Designing a nanobody against an importin N-terminal domain, mutation by mutation

The target is an importin N-terminal domain-containing protein from Neoptera, the large group of winged insects that can fold their wings; the sequence used here may be only one domain of it. Importins are best known for carrying other proteins into the cell nucleus.

Target sequence: MEQIIANLLVADSDVIQKATNDLQEAFKHPETIPQLCEITVSSKEAQIRQYSAVLLRKRLGKLRNWQMVPPEQQAM

The binder is a nanobody, a single antibody domain that reaches its target mostly through three loops, CDR1, CDR2 and CDR3. Its site on the target is a helical surface with a short loop at one edge. The helices offer greasy side chains such as Leu8, Ile16, Leu23, Phe27 and Tyr51, set among polar ones such as Gln17, Thr20, Gln24 and Gln47. Basic residues, Lys58, Arg59 and Lys62, line part of the site, while the loop brings Leu9, Val10, Ala11 and the acidic Asp12.

Starting binder: EVQLVESGGGLVQPGGSLRLSCTTSTSLSSFLLMGWYRQAPGKQRELVASINKNGNAKYADSMKGRFTISRDNARNTVFLEMNNLTTEDTAVYYCNAAALGDGLKLKDYWGQGTQVTVSS

The predicted pose of the binder on its target:
Amino acid sequence: MEQIIANLLVADSDVIQKATNDLQEAFKHPETIPQLCEITVSSKEAQIRQYSAVLLRKRLGKLRNWQMVPPEQQAM
Amino acid sequence: EVQLVESGGGLVQPGGSLRLSCTTSTSLSSFLLMGWYRQAPGKQRELVASINKNGNAKYADSMKGRFTISRDNARNTVFLEMNNLTTEDTAVYYCNAAALGDGLKLKDYWGQGTQVTVSS
């Protein structure tokens, strides 16, 4: 997971495209959530920690957005 | 909608300089990669330069150190400084931004292009 995130942050569109494909495959697996949590708190590279947090929100936000949250709470 | 607006193109003599600007409707932090491409008449669009979130840049070999890409996060703007221009640099220059969209698909956004003409 950390190498995928590192490749998303390279200044090369071909490398980023490949990393995007690897990320899509990784997100099919539930272990991606604890992996992203660990990277967010423990990676030595600040930008990897920051983007890991973005990916964690994307992974979790899908479930939250269609969950039965009342509309007034969604506006919070 | 993400919008990219280029400016700074025009007519310049050989050996001259221009600075292109690309202003985005969203924060530059929304993009994994931004860049400049160009297309001359009858040719394919080609990469000129790209810059990532960290400010690391990549240049096409044909630019030969004459071009510099930079970013200003506060202004949501990416620049292309072009020096020692030749007639071979005549093209429409396009701003590009790439973001991770829905379904984790890489999405490209393009500006309308700005004409650069190098002529004596």

Residues are numbered sequentially along each chain. In the starting model, the binder's Asn54 in CDR2 hydrogen-bonds to the target's Gln47, and its Lys58, also in CDR2, forms a salt bridge with the target's Asp12. Leu100 in CDR3 rests on the target's Thr20 and Lys58. Every structure here is modelled, and every change in binding is a computed prediction, not a measurement. Each mutant is compared with the reference, the best design so far.

The first mutant combines L32D and L33A in CDR1 with L104P and L106A in CDR3. In the reference, Leu32 sits against the target's Ile16 and Tyr51, and Leu33 against Ala11, Ser13 and Ile16. Leu104 covers Leu23, Gln24 and Phe27, and its backbone hydrogen-bonds to Gln24. Leu106 lies on Ile16 and Gln17. The effect of the four mutations on binding is predicted to be strongly detrimental. The model finds no reliable placement for the mutant, so its new contacts can't be read. A likely reason is that four greasy side chains give way to smaller or charged ones on a greasy surface. The starting design remains the reference.

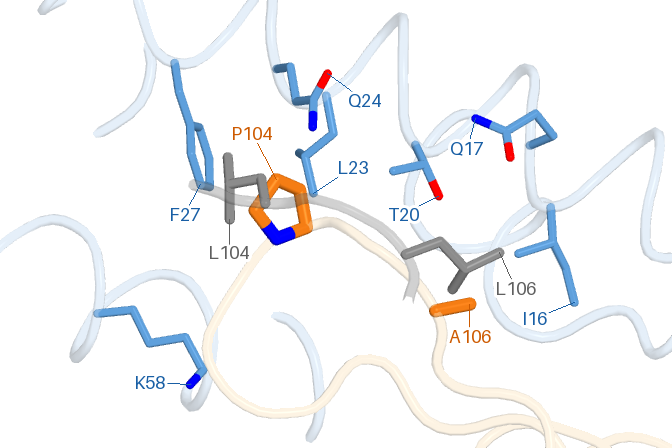
L104P and L106A in close-up, with the old side chains in gray, the new ones in orange and the target's residues, including Leu23, Gln24, Phe27 and Ile16, in blue. Only one of the repeated predictions is pictured each time, with dashes for its possible hydrogen bonds; only those that persist from model to model count as bonds in the text.

The second mutant carries L32M in CDR1 and L106F in CDR3. The leucines being replaced touch the target's Ile16 and Tyr51 (Leu32) and Ile16 and Gln17 (Leu106). With both mutations in place, the binder is predicted to bind the target less readily, by a clear margin. Again the model doesn't settle on a trustworthy pose. Both new residues are still greasy, so greasiness alone doesn't seem to be enough; the larger ring of Phe106 may simply fit less well. The reference is unchanged.

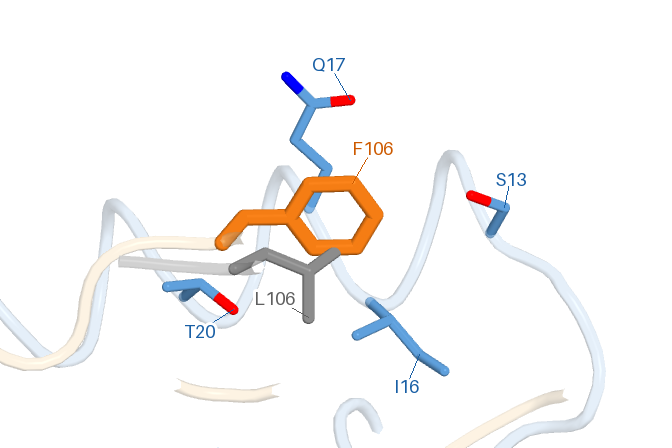
L106F in close-up, with the target's Ser13, Ile16, Gln17 and Thr20.

Next come N52R and N56G, both in CDR2. Asn52 reaches the target's loop, where its side chain hydrogen-bonds to the backbone of Leu9 and rests on Ala11. Asn56 only grazes Ala11. Against the target, this mutant is predicted to be a clear regression from the reference. Yet Arg52 keeps the hydrogen bond to Leu9 and adds contact with Val10, and Gly56 still grazes Ala11. The one listed loss is elsewhere, between the binder's Leu32 and the target's Ile16. These contacts don't really explain the result. The starting design stays in place.

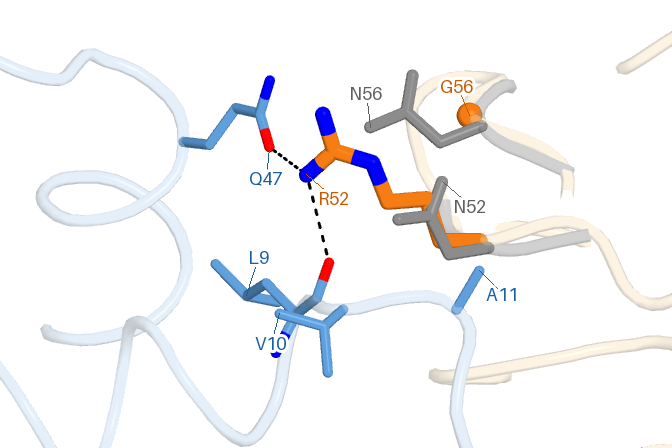
N52R and N56G in close-up, with the target's Leu9, Val10, Ala11 and Gln47.

The following mutant pairs L33F in CDR1 with N52A in CDR2. Leu33 touches the target's Ala11, Ser13 and Ile16, and Asn52 has the hydrogen bond to the backbone of Leu9 along with its contact to Ala11. Taken together, the two mutations may well make the binder hold the target less tightly than the reference does, and the predicted drop is clear. No dependable pose emerges. One plausible cause is that alanine's side chain cannot form the hydrogen bond that asparagine makes to Leu9. The reference does not move.

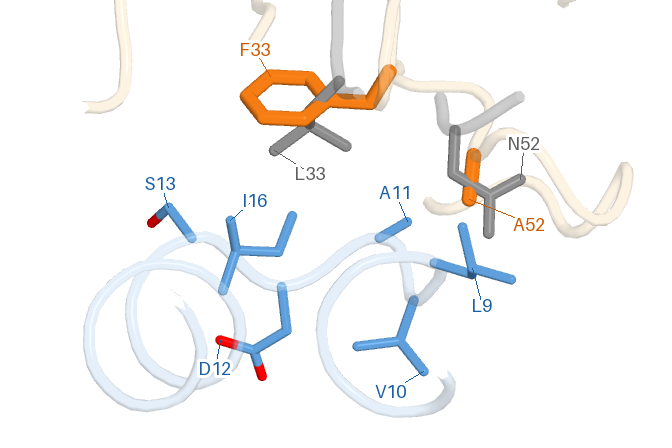
L33F and N52A in close-up, with the target's Leu9, Val10, Ala11, Asp12, Ser13 and Ile16.

K53D in CDR2 and G101N in CDR3 are tried together. Lys53 lightly touches the target's Leu9, and Gly101 has no lasting contact. Carrying both mutations, the modelled complex appears clearly more stable than the reference. Asp53 itself makes no steady contact, and Asn101 only brushes the target's Lys58. The larger changes are nearby in CDR3: Leu100 gains Leu8 and Tyr51, and Asp102 forms a salt bridge with the target's Lys58, while Leu104 loses its packing on Gln24. That new pairing of opposite charges may help, though the two mutations can't be credited separately. Both are carried forward in a new reference.

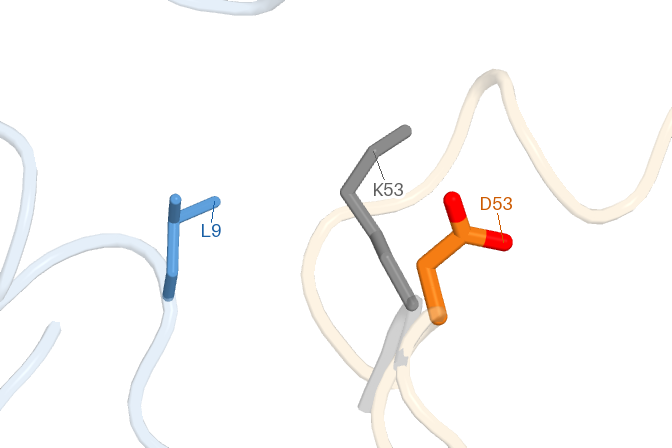
K53D in close-up, with the target's Leu9.

On this background come L33I in CDR1 and L106I in CDR3. Leu33 still touches Ala11, Ser13 and Ile16, and Leu106 still lies on Ile16 and Gln17. The effect of the pair on binding is predicted to be detrimental, and clearly so. Ile33 swaps Ser13 for Asp12, while Ile106 gives up both of its old partners for Thr20. Around them, Leu100 loses Leu8 and Thr20, and Leu104 trades Lys58 for Gln24. Isoleucine is as greasy as leucine but branches differently, so shape may be what matters. The reference keeps its leucines.

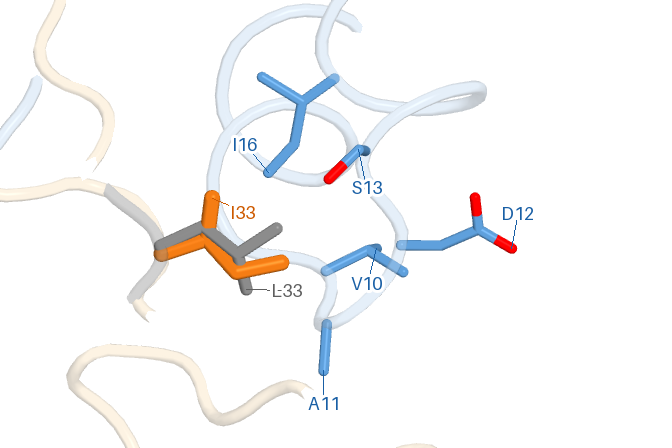
L33I in close-up, with the target's Val10, Ala11, Asp12, Ser13 and Ile16.

The next mutant takes four mutations: L32P in CDR1, S50Q and N52E in CDR2, and D102V in CDR3. Leu32 sits among greasy target residues, Ser50 grazes Ala11, Asn52 bonds to the backbone of Leu9 and touches Ala11, and Asp102 holds its salt bridge with the target's Lys58. With these changes, the binder is predicted to bind the target far less readily. The model offers no pose worth reading. Valine has no charge to pair with Lys58, which may account for part of the loss. The reference stands.

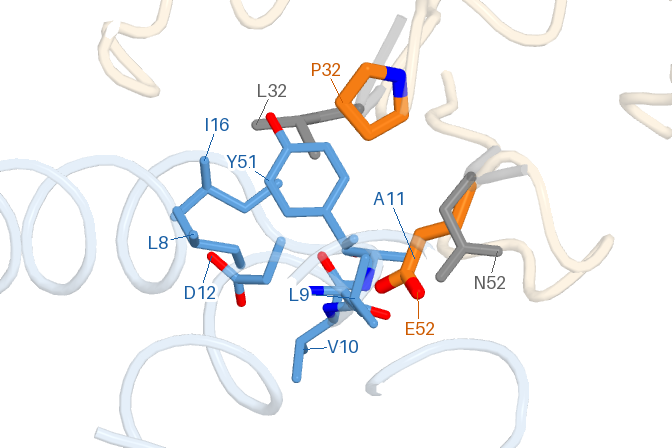
L32P and N52E laid onto the earlier design's pose, with the target's Leu8, Leu9, Ala11, Ile16 and Tyr51 among the residues drawn.

N52D and D102N follow, one in CDR2 and one in CDR3. The residues they replace are Asn52, bonded to the backbone of the target's Leu9, and Asp102, paired with the target's Lys58. Set against the target, this mutant is predicted to be a large step back from the reference. Its placement is too uncertain to show new contacts. Asparagine is neutral, so the salt bridge to Lys58 can't form, which is one likely cost. Neither mutation is kept.

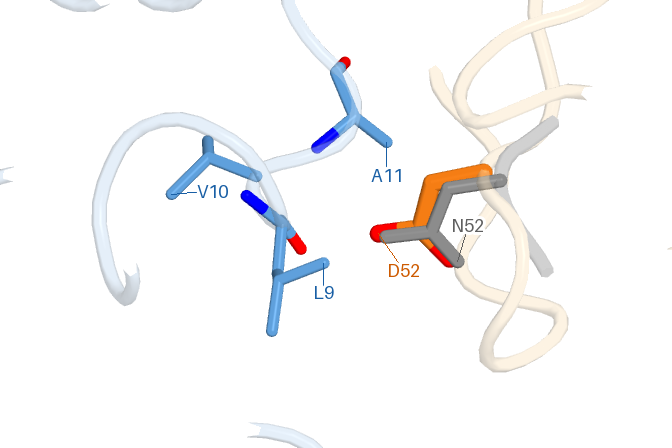
N52D laid onto the earlier design's pose, with the target's Leu9, Val10 and Ala11.

Now A57T in CDR2 is combined with L104F in CDR3. Ala57 lightly touches the target's Ala11. Leu104 covers Leu23, Phe27 and Lys58, with its backbone bonded to Gln24. Taken together, these mutations may well let the binder hold the target more tightly than the reference does, by a clear predicted margin. Thr57 touches Ala11 just as lightly. Phe104 keeps its predecessor's contacts and adds Leu55 and Arg59, although Leu100 loses Leu8 and Asp102 loses its salt bridge. The wider aromatic surface at 104 is a likely reason, but no mutant tests it apart from A57T. Both mutations join the reference.

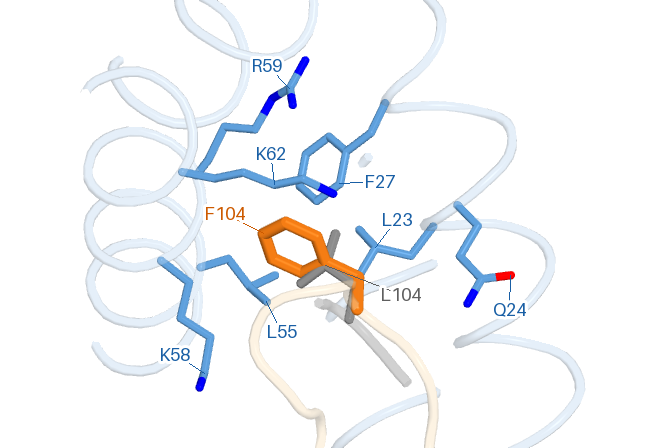
L104F in close-up, with the target's Leu23, Gln24, Phe27, Leu55, Lys58, Arg59 and Lys62.

L100Y and F104Y, both in CDR3, put two tyrosines into the loop. In the reference, Leu100 rests on the target's Thr20, and Phe104 covers Leu23, Phe27, Leu55, Lys58 and Arg59. Carrying both tyrosines, the modelled complex appears clearly less stable than the reference. Tyr100 hydrogen-bonds to Thr20 and also touches Leu23. Tyr104 gains a hydrogen bond to the backbone of Arg59 and keeps its own backbone bond to Gln24, but packs only on Phe27 and Lys58. Elsewhere, Asn56 gains a bond to the backbone of Leu9 and Leu32 loses Tyr51. The added polar hydroxyls may not repay the lost greasy contact. The reference keeps Leu100 and Phe104.

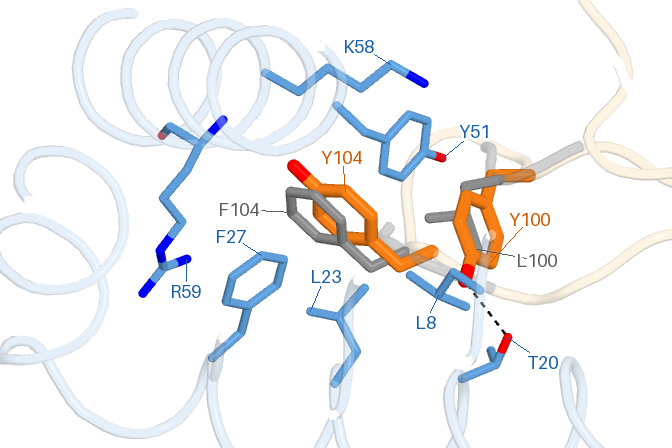
F104Y and L100Y in close-up, with the target's Thr20, Leu23, Phe27, Tyr51, Lys58 and Arg59 among the residues drawn.

L32I in CDR1 and F104I in CDR3 are the next pair. Leu32 now touches the target's Leu8 and Tyr51, while Phe104 has its broad set of contacts. The effect of these mutations on binding is predicted to be strongly detrimental. Ile32 touches Ile16 and Tyr51. Ile104 keeps the backbone bond to Gln24 and packs on Leu23, Gln24 and Phe27, but loses Leu55, Lys58 and Arg59; Leu100 also drops Thr20. Isoleucine is smaller than phenylalanine and has no ring, which fits the reduced coverage. The reference is unchanged.

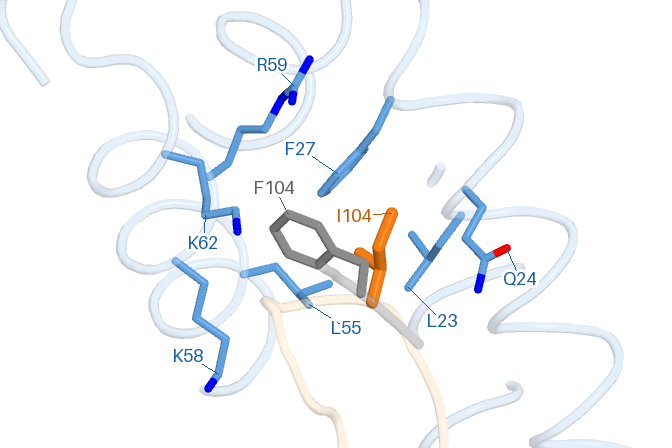
F104I in close-up, with the target's Leu23, Gln24, Phe27, Leu55, Lys58, Arg59 and Lys62.

Another mutant has S50W and K58W in CDR2, with F104Q and L106E in CDR3. The side chain of Ser50 hydrogen-bonds to the backbone of the target's Ala11, and the binder's Lys58 pairs with Asp12. Phe104 covers its greasy and basic neighbors, and Leu106 touches Ile16, Gln17 and Thr20. With all four changes, the binder is predicted to bind the target far less readily, and its pose can't be trusted. Tryptophan is uncharged, so the salt bridge to Asp12 is gone, one probable loss among several. None of the four is kept.

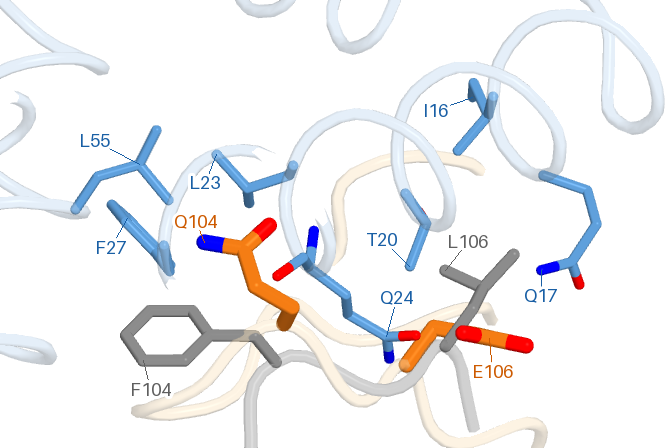
F104Q and L106E laid onto the earlier design's pose, with the target's Ile16, Gln17, Thr20, Leu23, Phe27 and Leu55 among the residues drawn.

F104Y returns, this time with L32K in CDR1. Leu32 touches the target's Leu8 and Tyr51, and Phe104 holds the contacts described above. Against the target, this mutant is predicted to be a large regression from the reference. Lys32 touches only Leu9. Tyr104 packs on Leu23, Gln24, Phe27 and Leu55 but loses Lys58, Arg59 and the backbone bond to Gln24. Asp102 gains a salt bridge with the target's Lys62, and the backbone of Gly103 bonds to Tyr51, while Leu100 loses Thr20 and Leu106 loses Ile16. A charged lysine probably suits the greasy spot under position 32 poorly. The reference stays put.

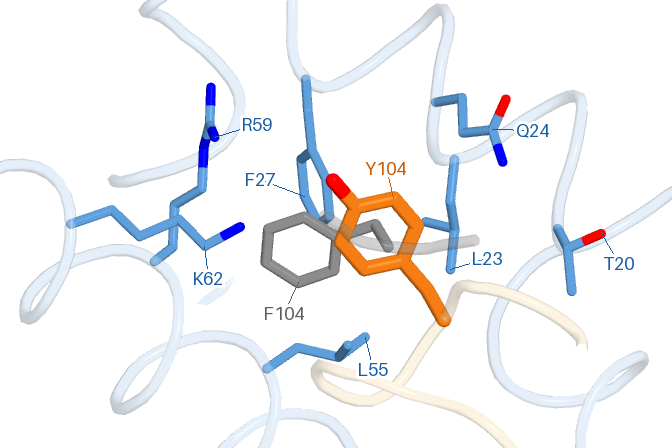
F104Y in close-up, with the target's Thr20, Leu23, Gln24, Phe27, Leu55, Arg59 and Lys62.

N52M in CDR2 and F104E in CDR3 come next. Asn52 makes the hydrogen bond to the backbone of Leu9 and touches Ala11, and Phe104 covers Leu23, Phe27, Leu55, Lys58 and Arg59. Taken together, the two mutations may well leave the binder holding the target much less tightly than the reference does. The model gives no firm pose. Methionine's side chain can't replace asparagine's hydrogen bond to Leu9, a likely part of the cost. Neither is carried forward.

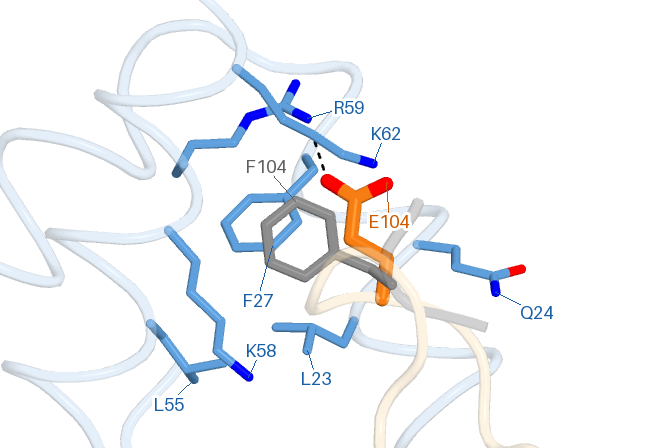
F104E in close-up, with the target's Leu23, Gln24, Phe27, Leu55, Lys58, Arg59 and Lys62.

S50F in CDR2 is paired with F104M in CDR3. Ser50 is bonded to the backbone of the target's Ala11, and Phe104 is in its usual place over the helices. Carrying both mutations, the modelled complex appears clearly less stable than the reference. Phe50 packs on Ala11, Asp12 and Ser13 but gives up the hydrogen bond. Met104 keeps Leu23, Phe27, Lys58 and the backbone bond to Gln24, yet loses Leu55 and Arg59. Asp102 regains its salt bridge with the target's Lys58, which evidently doesn't make up the difference. Methionine has no aromatic ring, and that may be why it covers less. The reference holds.

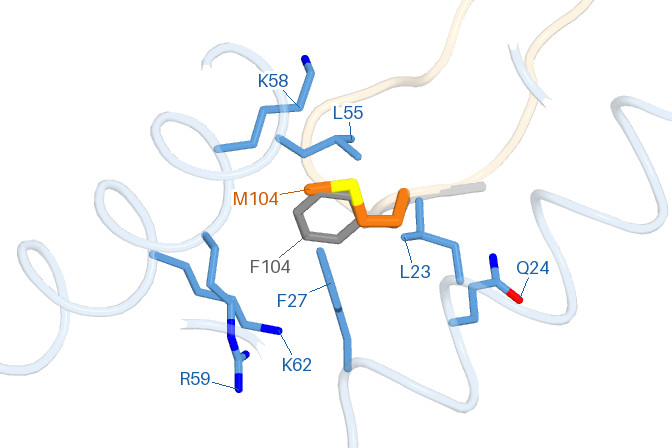
F104M in close-up, with the target's Leu23, Gln24, Phe27, Leu55, Lys58, Arg59 and Lys62.

Here F104E is tried again, now beside N56G in CDR2. Asn56 grazes the target's Leu9 and Ala11, while Phe104 keeps its broad contacts. The effect of the two mutations on binding is predicted to be clearly detrimental. Gly56 still grazes Ala11. Glu104 forms salt bridges with Arg59 and Lys62 and keeps the backbone bond to Gln24, but of the greasy residues it packs only on Phe27. The new charge pairs probably don't repay the greasy contact lost with the ring. The reference keeps Asn56 and Phe104.

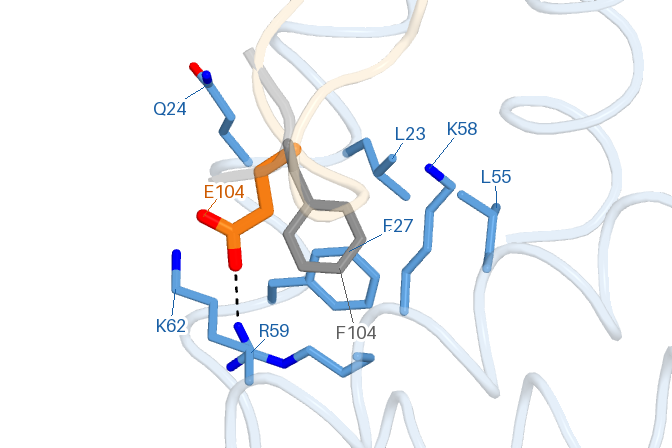
F104E in close-up, with the target's Leu23, Gln24, Phe27, Leu55, Lys58, Arg59 and Lys62.

This mutant joins N56A in CDR2 to A98I, K105E and K107D in CDR3. Asn56 grazes Leu9 and Ala11, Lys105 grazes Thr20 and Gln24, and Ala98 and Lys107 have no steady contact. With the four mutations, the binder is predicted to bind the target more readily than the reference, by a clear margin. Ala56 keeps only the light touch on Ala11, Ile98 brushes Ser13, Glu105 touches what Lys105 did, and Asp107 remains free of contact. Leu33 gains Asp12, Asp102 regains its salt bridge with the target's Lys58, and Leu100 loses Thr20. Trading two positive charges for negative ones may suit a site with several basic residues, but the four can't be separated. All are carried forward.

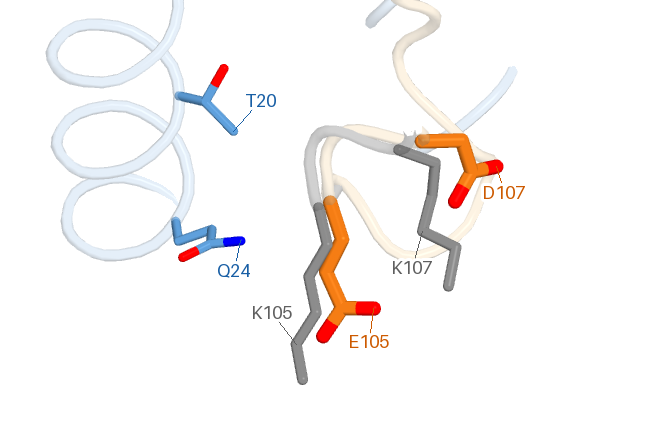
K105E and K107D in close-up, with the target's Thr20 and Gln24.

That mutant is the best design overall, with a large predicted gain over the starting binder. It combines K53D, N56A, A57T, A98I, G101N, L104F, K105E and K107D.

Final binder: EVQLVESGGGLVQPGGSLRLSCTTSTSLSSFLLMGWYRQAPGKQRELVASINDNGATKYADSMKGRFTISRDNARNTVFLEMNNLTTEDTAVYYCNAIALNDGFELDDYWGQGTQVTVSS

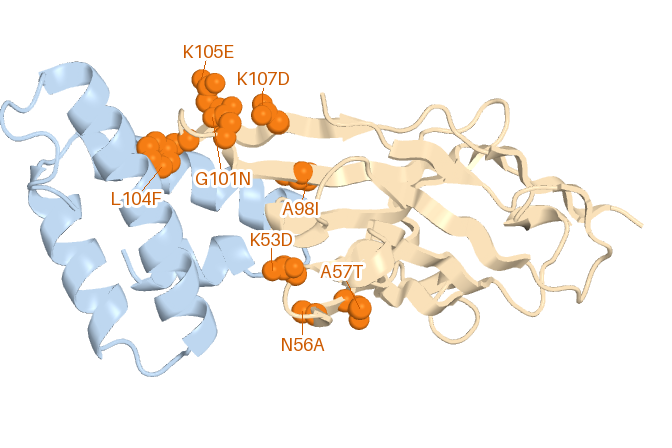
The whole final complex, with the target in pale blue, the binder in pale orange and the side chains that differ from the start as orange spheres.

What does this target want from a binder? The predictions favor a greasy CDR1, with leucine at 32 and 33 against Ile16, Tyr51 and the nearby loop. Every replacement tried there falls in a mutant predicted to be worse, including close relatives such as isoleucine, though always alongside other mutations. Leucine at 106, over Ile16, Gln17 and Thr20, has the same record.

At 104, phenylalanine is the favored choice, lying over Phe27, Lys58 and Arg59 in the final model. Tyrosine, isoleucine, methionine, glutamine and glutamate all appear in weaker mutants, so a large, purely greasy ring looks best, and a salt bridge looks like a poor substitute.

CDR2 calls for small polar side chains that reach the target's loop: asparagine at 52 for the backbone of Leu9, and serine at 50 for the backbone of Ala11. No replacement at either position appears in an improved mutant. Asn54, bonded to Gln47, was never varied, so its importance is untested. The binder's Lys58 suits the acidic Asp12, and Asp102 suits the target's Lys58, though each was changed only alongside other mutations.

Around the edge, extra negative charge in CDR3 looks promising beside the target's basic residues, on the evidence of one combined mutant. What the predictions advise against is putting charge beneath CDR1, trimming the ring at 104, or giving up the hydrogen bonds to the loop.